# Designing a nanobody against a UspA domain-containing protein

The target is a UspA domain-containing protein from Desulfovibrionaceae.

Target sequence: MEIKRILLPVDGSKSSLTAAGEAASLANIFTADVLLVHCNEVFPNLKQHLDYAREVAKLSNEILGPARDILQDHNIRYVERVVDGSPAEEIAELARREKCDLIVMSSRGRTVLEGLLLGSVTQRVLKLAPCRVLVIPAGS

Starting nanobody, numbered sequentially along its chain: EVQLVESGGGLVQAGGSLGLSCSASGLILSSYFNGWYRQAPGKQREFVARIMNDGRTNYADTVKGRFTISRDNAKNTVYLQMNSLKPEDTAVYYCSSGEPFEEDYWGQGTLVTVSS

Predicted starting complex, target first:
Amino acid sequence: MEIKRILLPVDGSKSSLTAAGEAASLANIFTADVLLVHCNEVFPNLKQHLDYAREVAKLSNEILGPARDILQDHNIRYVERVVDGSPAEEIAELARREKCDLIVMSSRGRTVLEGLLLGSVTQRVLKLAPCRVLVIPAGS
Amino acid sequence: EVQLVESGGGLVQAGGSLGLSCSASGLILSSYFNGWYRQAPGKQREFVARIMNDGRTNYADTVKGRFTISRDNAKNTVYLQMNSLKPEDTAVYYCSSGEPFEEDYWGQGTLVTVSS
């Protein structure tokens, strides 16, 4: 098994940061590059002007920051990307376009529903992914 | 035209030391991730050491504590100091330079032979 390109989606949750730690460990083992990504969902009823774009960029950087720190602390070669759209579809398309070998993500995201093993984004990524997916249990 | 040229390879006794150099032309090494890889006969190329554009370093477990990567920005050169050499360190050593998710530039390699 040869892993050279790992896709790491994050959403600001503690569980996505646990997944970032696991991705960093795997990247060291395989000497792989990491693509750190956050997907902004479209917000209805917002005006199209400069303040919206600045606020979205600010929130995206806040979400990416803790995962970035984890990758830097492990000396991982990484690139950051922010995409807009439906998270599972954008994650799968980005993995295809960037020829990622592995997606590392948590079992759940920002919304934790009692009794669910996998969040809706993770479930859809498992259906759409063009490559292997490593799912990290939330709450480990 | 980008060129990476390794030098410093040779024959050394087990327990000895050897320093490798990689000189670059056509790019500025400090703007990139720089690395050393090695390939023994009949084996796949494996990672040895990396220095980031911000100066942080990373090493393969098999060489930690014995090998040191460094960079001289004024000379546009990256080095690999190899101490406490073992016969299993015998390989062709390759210098690399690149950015994540891009194709790396590679040197032609320099042979290191460690005799027991």
């Amino acid at each position: 098994m040869e892993i050279k390109r790992i896709l790491l989606p994050v959403d600001g949750s503690k569980s996505s940061l646990t997944a970032a730690g696991e991705a960093a460990s795997l990247a060291n083992i395989f000497t792989a590059d990491v693509l750190l990504v956050h997907c902004n969902e479209v917000f209805p009823n917002l005006k199209q002007h400069l303040d919206y774009a600045r606020e979205v960029a600010k929130l995206s950087n806040e979400i990416l920051g803790p995962a970035r720190d984890i990758l830097q602390d492990h000396n991982i070669r990484y690139v950051e990307r922010v995409v807009d759209g439906s998270p599972a579809e954008e994650i799968a398309e980005l993995a295809r376009r960037e020829k990622c070998d592995l997606i590392v993500m948590s079992s759940r995201g920002r919304t934790v529903l009692e009794g669910l093993l996998l969040g809706s984004v993770t479930q859809r990524v498992l259906k759409l992914a063009p490559c292997r997916v490593l799912v990290i249990p939330a709450g480990s | 035209e980008v060129q990476l040229v390794e030098s410093g390879g040779g024959l050394v006794q087990a327990g000895g030391s050897l320093g490798l150099s990689c000189s670059a032309s056509g790019l500025i090494l400090s703007s990139y991730f720089n690395g050393w890889y090695r390939q023994a006969p009949g084996k796949q190329r494996e990672f040895v050491a990396r220095i980031m554009n911000d100066g942080r370093t990373n090493y393969a477990d098999t060489v930690k504590g014995r090998f040191t990567i460094s960079r001289d920005n004024a000379k546009n050169t990256v080095y690999l100091q190899m101490n406490s050499l073992k016969p299993e360190d015998t390989a062709v050593y390759y210098c690399s330079s690149g950015e994540p998710f891009e194709e790396d530039y590679w040197g032609q390699g320099t042979l290191v032979t460690v005799s027991s």

Every structure and outcome here is computed, with designs judged by a score of the predicted interface and never by experiment.

## Trial 1: Met52Arg

The starting binder has no reliably predicted position on the target. What does Met52Arg, in its CDR2 loop, do?

Result: Predicted affinity is higher, and this design becomes the baseline. The binder now settles into a defined pose, with its Arg52 grazing target Gln72 and Tyr78. A long polar side chain may suit this spot better than methionine, though such light contact does not fully explain the gain.

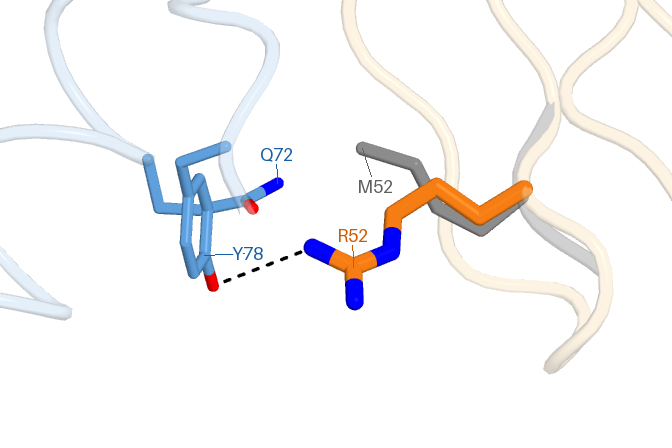
Met52Arg near target Gln72 and Tyr78, with the old binder laid onto the new pose, the old side chain gray, the new one orange and target residues blue. Each close-up shows one of several predicted models, with close polar atoms joined by dashes; the text follows the consensus of the predictions, so the two can differ.

## Trial 2: Arg50Leu + Glu99Asp

What happens when Arg50Leu removes a positive charge from CDR2 and Glu99Asp shortens an acidic side chain in CDR3?

Result: The pair is far inferior by the score and is dropped. In the baseline, binder Arg50 hydrogen-bonds to the backbone of target Asn75 and rests against target Arg77, while binder Glu99 bonds to Arg77 through its own backbone. The variant cannot be placed reliably, and either edit could be responsible.

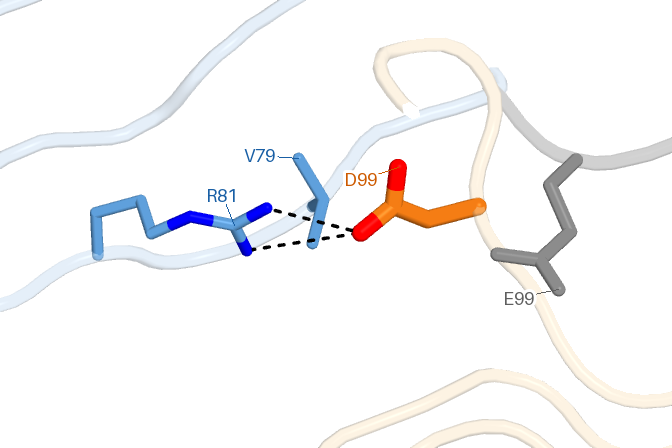
Glu99Asp, with target Val79 and Arg81.

## Trial 3: Arg50Glu

How does the binder respond to Arg50Glu, a charge reversal in CDR2?

Result: Predicted affinity is much lower, so Arg50 stays. Glutamate might seem a natural partner for target Arg77, yet the model no longer finds a convincing pose. Arginine's reach and its hydrogen bond to the target's Asn75 backbone probably matter more than charge matching.

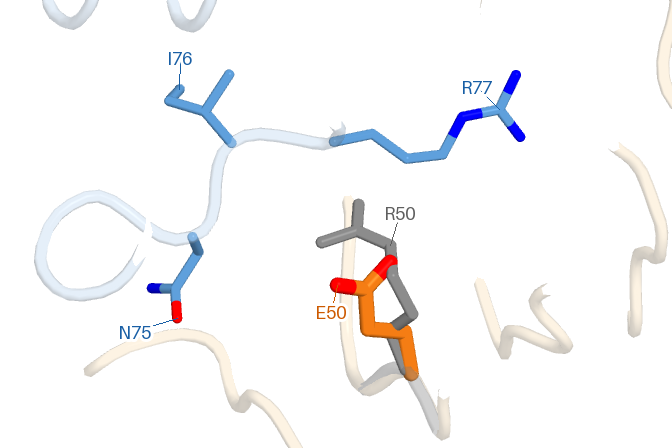
Arg50Glu laid onto the earlier pose, with target Asn75, Ile76 and Arg77.

## Trial 4: Thr57Gln + Pro100Trp

What comes of enlarging two binder residues, with Thr57Gln in CDR2 and Pro100Trp in CDR3?

Result: By the score, this design is far inferior, and the baseline stands. Binder Thr57 only brushes target Gln72, whereas Pro100 nestles against target Asp33, Arg77, Tyr78 and Val79. With both edits, the pose becomes uncertain. Replacing a compact, rigid proline with a bulky ring system is a plausible cause, but the edits are not separated.

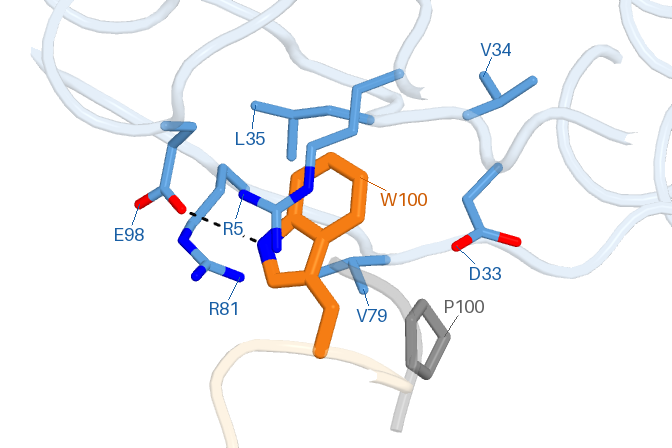
Pro100Trp among target residues including Asp33, Leu35 and Val79.

## Trial 5: Asn58Gln + Glu99Leu

What if Asn58Gln lengthens an amide in CDR2 while Glu99Leu makes a CDR3 position hydrophobic?

Result: Predicted affinity is much higher, and both edits enter the baseline. Binder Asn58 hydrogen-bonds to target Gln72 and Asn75. Gln58 instead lies against both, keeps the bond to the Gln72 backbone and adds one to the target's Ile76 backbone. Binder position 99 retains its backbone bond to target Arg77.

Elsewhere, binder Arg52 now presses on target Tyr78 and bonds to its backbone, while binder Arg56 approaches the like-charged target Arg68. Glutamine's extra reach may help, but neither edit can be credited alone.

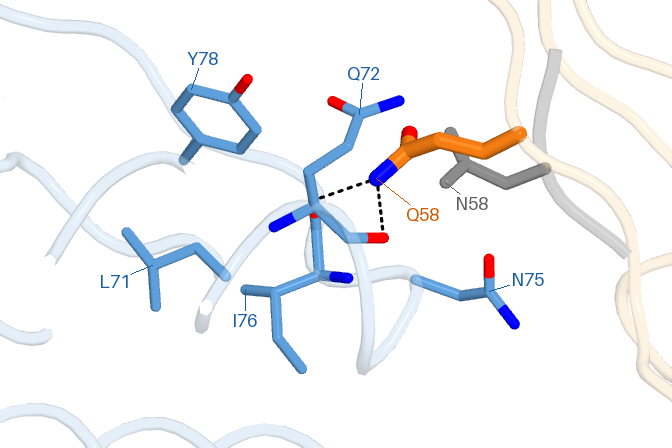
Asn58Gln, with target Leu71, Gln72, Asn75, Ile76 and Tyr78.

## Trial 6: Leu99Ala

Does trimming the CDR3 leucine with Leu99Ala make a difference?

Result: The variant is inferior by the score, and Leu99 is kept. Both residues make the same backbone hydrogen bond to target Arg77, so the contacts do not explain the loss. Leucine may help shape the loop.

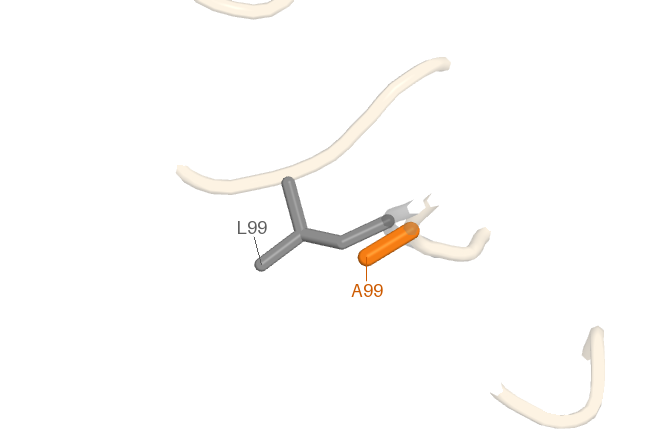
Leu99Ala, with no target residue close enough to draw.

## Trial 7: Arg56Gly + Leu99Arg

How does the design fare when Arg56Gly takes an arginine out of CDR2 and Leu99Arg puts one into CDR3?

Result: Predicted affinity is far lower, and neither edit is retained. Binder Gly56 ends the close approach to target Arg68 but makes no lasting contact, while Arg99 keeps the backbone bond to target Arg77. Hydrogen bonds disappear from binder Arg52 to target Tyr78, and from binder Thr57 and Gln58 to target Gln72. This suggests a loosened CDR2, without showing each edit's share.

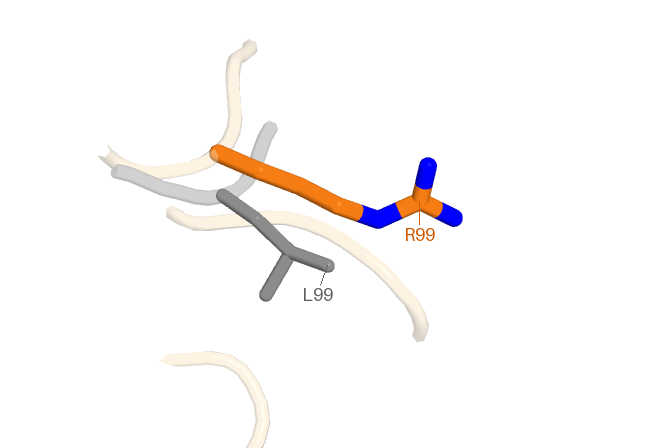
Leu99Arg, with no target residue near enough to appear.

## Trial 8: Leu99Thr

What does Leu99Thr, which brings a small polar side chain into CDR3, do?

Result: It is far inferior by the score, leaving the baseline unchanged. Where binder Leu99 bonds through its backbone to target Arg77, the threonine variant has no dependable pose. Threonine branches close to the backbone and may favor a different loop shape.

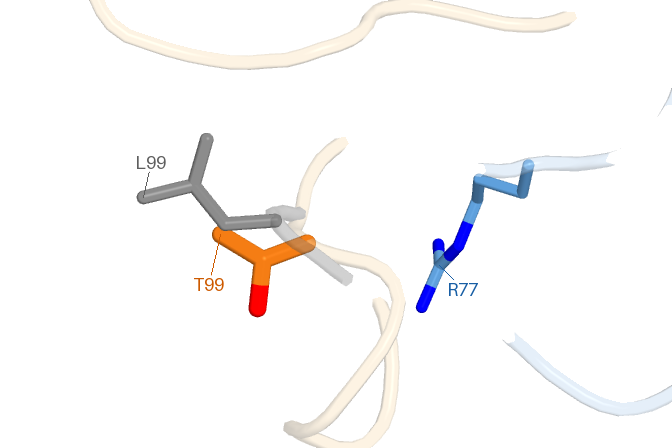
Leu99Thr laid onto the earlier pose, with target Arg77.

## Trial 9: Arg56Gly

What is the effect of the CDR2 edit Arg56Gly on its own?

Result: Predicted affinity is lower, so Arg56 remains. The like-charge pairing with target Arg68 goes, but so do the same CDR2 hydrogen bonds to target Gln72 and Tyr78 lost in trial 7. Glycine's flexibility may cost more than removing the repulsion gains. The larger drop in trial 7 suggests that Leu99Arg does additional harm there.

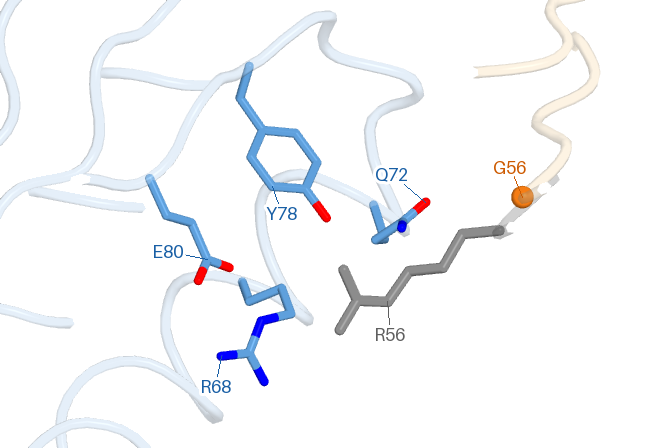
Arg56Gly, with target Arg68, Gln72, Tyr78 and Glu80.

## Trial 10: Phe33Tyr + Gly98Met

What follows when Phe33Tyr adds a hydroxyl in CDR1 and Gly98Met adds a side chain in CDR3?

Result: The score marks the pair as far inferior, and it is set aside. Binder Phe33 leans on target Arg77 and Gly98 just reaches it, but the variant lacks a trustworthy pose. Methionine may crowd the loop, or the hydroxyl may fit poorly; this trial cannot distinguish them.

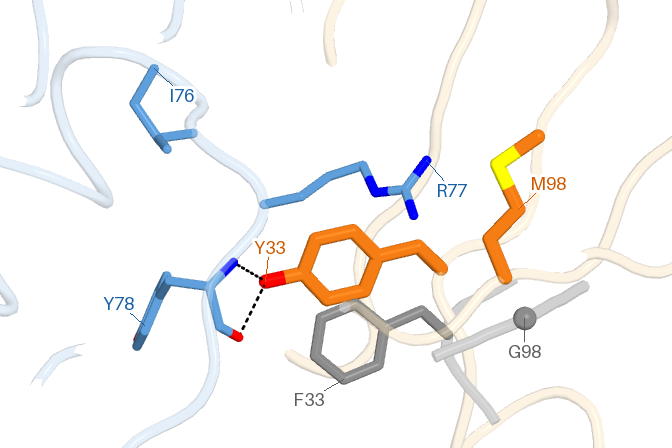
Phe33Tyr + Gly98Met, with target Ile76, Arg77 and Tyr78.

## Trial 11: Phe101Tyr

How does Phe101Tyr, which adds a hydroxyl to a CDR3 ring, affect the design?

Result: Predicted affinity is much lower, and Phe101 stays. Binder Phe101 makes backbone hydrogen bonds to target Arg5 and Asp33, and sits against these and target Val34, Leu35, Glu98 and Cys100. With tyrosine, the binder's placement becomes uncertain. This partly hydrophobic site probably lacks room or a bonding partner for the hydroxyl.

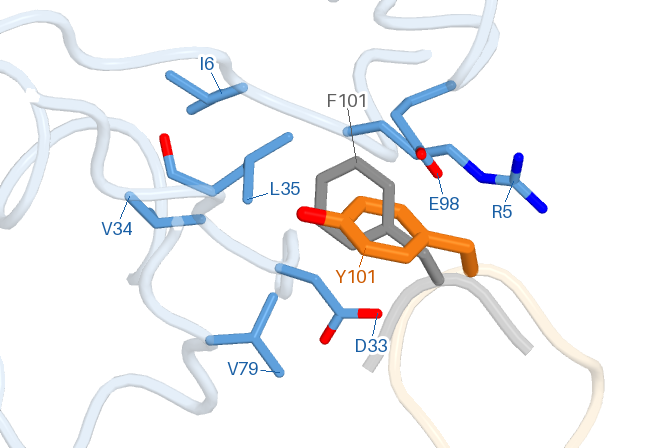
Phe101Tyr among target residues including Arg5, Asp33, Val34 and Leu35.

## Trial 12: Phe33Trp

What does a larger aromatic ring in CDR1, through Phe33Trp, bring?

Result: This design is superior by the score and becomes the baseline. Binder Trp33 lies against target Arg77 as phenylalanine does, and its broader ring may make a better partner for the positive side chain.

Other contacts shift too. In the binder's framework, Tyr37 now meets target Thr31 and Arg45 hydrogen-bonds to it, while CDR3 Asp104 nears the like-charged target Asp33. Binder Arg52 loses its hold on target Tyr78, and Arg56 moves away from target Arg68. The gain may therefore reflect a wider adjustment of the interface.

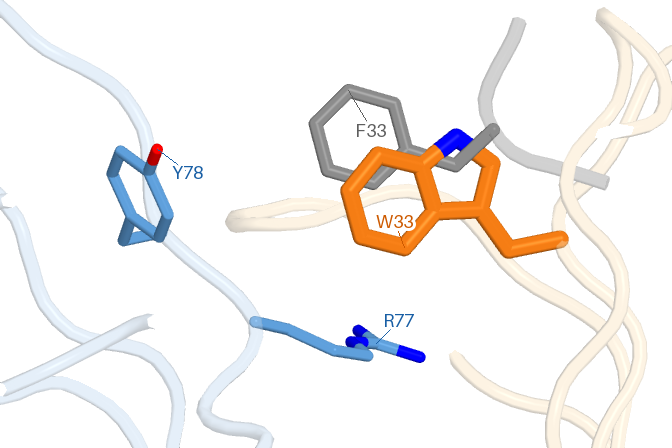
Phe33Trp, with target Arg77 and Tyr78.

## Trial 13: Phe101Leu

What changes when Phe101Leu swaps the CDR3 ring for a smaller hydrophobic group?

Result: Predicted affinity is lower, and the edit is discarded. Leucine preserves the backbone bonds to target Arg5 and Asp33 and still touches Arg5 and Val79. It gives up packing against target Asp33, Val34, Leu35 and Glu98, so it probably underfills the site. Binder Asp104 also leaves the like-charged target Asp33, evidently without offsetting the loss.

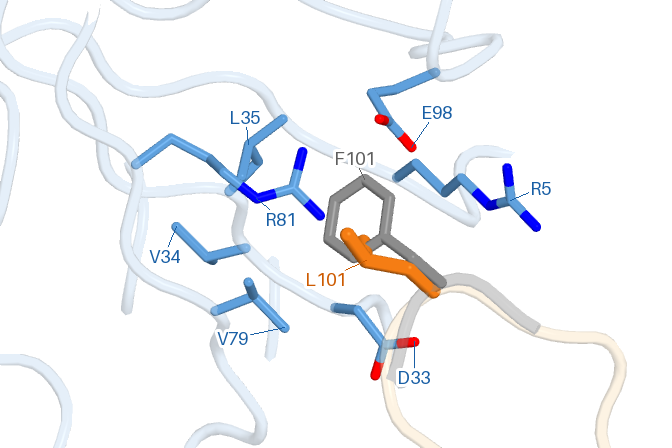
Phe101Leu among target residues including Arg5, Asp33, Leu35 and Val79.

## Trial 14: Pro100Glu

How does Pro100Glu, placing a flexible acidic residue in CDR3, compare with the baseline?

Result: It is far inferior by the score, so Pro100 is retained. The proline rests on target Val79, whereas the glutamate variant has no well-defined pose. Lost rigidity and a charge beside a hydrophobic residue could both contribute.

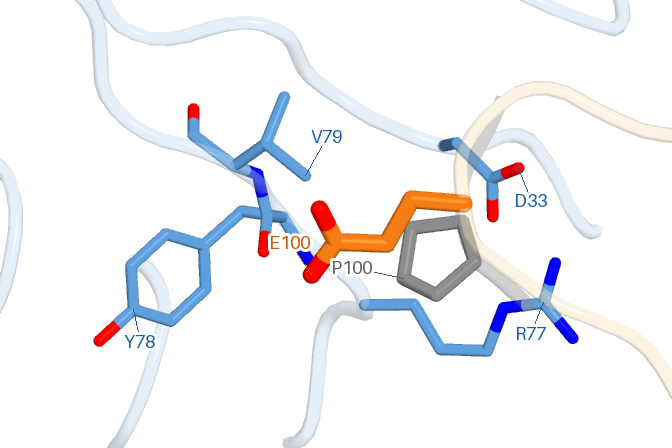
Pro100Glu laid onto the earlier pose, with target Asp33, Arg77, Tyr78 and Val79.

## Trial 15: Gly98Arg

What happens when Gly98Arg introduces a long, positive side chain into CDR3?

Result: Predicted affinity is far lower, and the baseline holds. Binder Gly98 only skims target Arg77, yet with arginine the model cannot settle on a placement. Crowding, repulsion from Arg77 or a need for glycine's backbone freedom may explain this. A light contact does not mean a position is free to change.

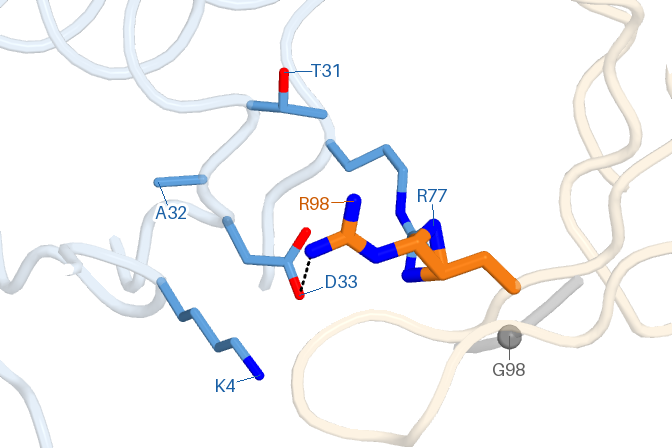
Gly98Arg, with target Lys4, Thr31, Ala32, Asp33 and Arg77.

## Trial 16: Arg50Asn + Gln58Thr

What do shorter polar residues in CDR2, from Arg50Asn + Gln58Thr, do to the design?

Result: The combination is far inferior by the score and is not kept. Binder Asn50 loses arginine's contacts with target Asn75 and Arg77. Binder Gln58, by now only brushing target Gln72 and Asn75, becomes a threonine that brushes Asn75 alone. Binder Arg45 also loses its bond to target Thr31, and Trp106 its packing there. Losing Arg50 is the likelier cause, in line with trial 3, though it is not isolated here.

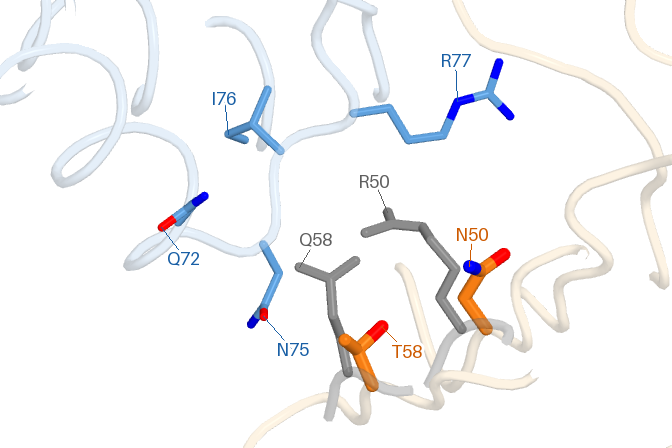
Arg50Asn + Gln58Thr, with target Gln72, Asn75, Ile76 and Arg77.

## Trial 17: Glu102Lys

Does reversing a CDR3 charge with Glu102Lys matter?

Result: Predicted affinity is essentially unchanged, and the baseline keeps Glu102. Either residue makes only glancing contact with target Arg5, which suggests that charge here contributes little.

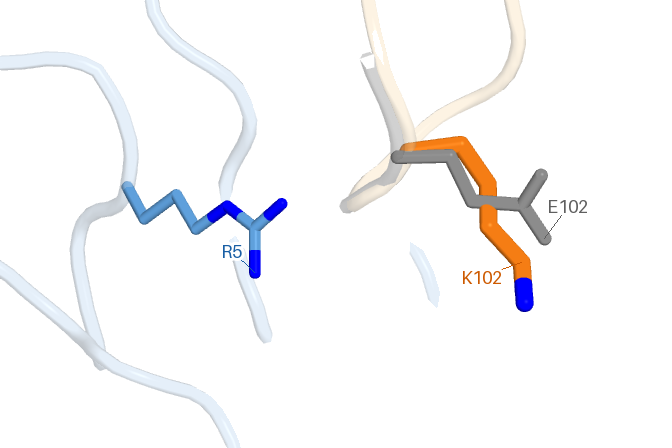
Glu102Lys, with target Arg5.

## What this target wants from a binder

The best design comes from trial 12 and carries Phe33Trp + Met52Arg + Asn58Gln + Glu99Leu. Its predicted affinity is much higher than the starting design's, and its interface is modelled with confidence.

Final sequence: EVQLVESGGGLVQAGGSLGLSCSASGLILSSYWNGWYRQAPGKQREFVARIRNDGRTQYADTVKGRFTISRDNAKNTVYLQMNSLKPEDTAVYYCSSGLPFEEDYWGQGTLVTVSS

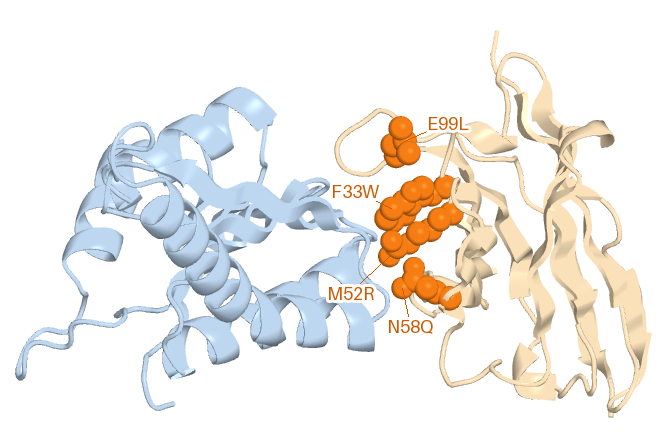
The final complex, with the target pale blue, the binder pale orange and side chains that differ from the start as orange spheres.

The predictions favor a binder that surrounds target Arg77. Binder Trp33 and Arg50 lie against it, Asp104 forms a salt bridge with it, and Leu99 bonds to it through the backbone. Position 33 does best with a broad aromatic ring, and position 50 with arginine, which also reaches the target's Asn75 backbone.

Along the target's strands, the favored CDR3 has glycine at 98, leucine at 99, proline at 100 and phenylalanine at 101. Phe101 fills the site around target Arg5, Asp33 and Leu35, where leucine is worse and tyrosine far worse. The binder's framework completes the interface, with Tyr37, Arg45 and Trp106 on target Thr31, Gln44 on target Ile29, and Phe47 on target Asn75, though no edit tests these. Binder Arg52 and Gln58 arrive with gains but are not major contacts in the final model.

The predictions argue against replacing binder Arg50, putting glycine at 56, adding bulk at 98, shrinking Leu99 or placing an acid at 100. They also caution against reasoning from charge alone: Arg50 and Arg56 each outperform their tested replacements while sitting beside a target arginine.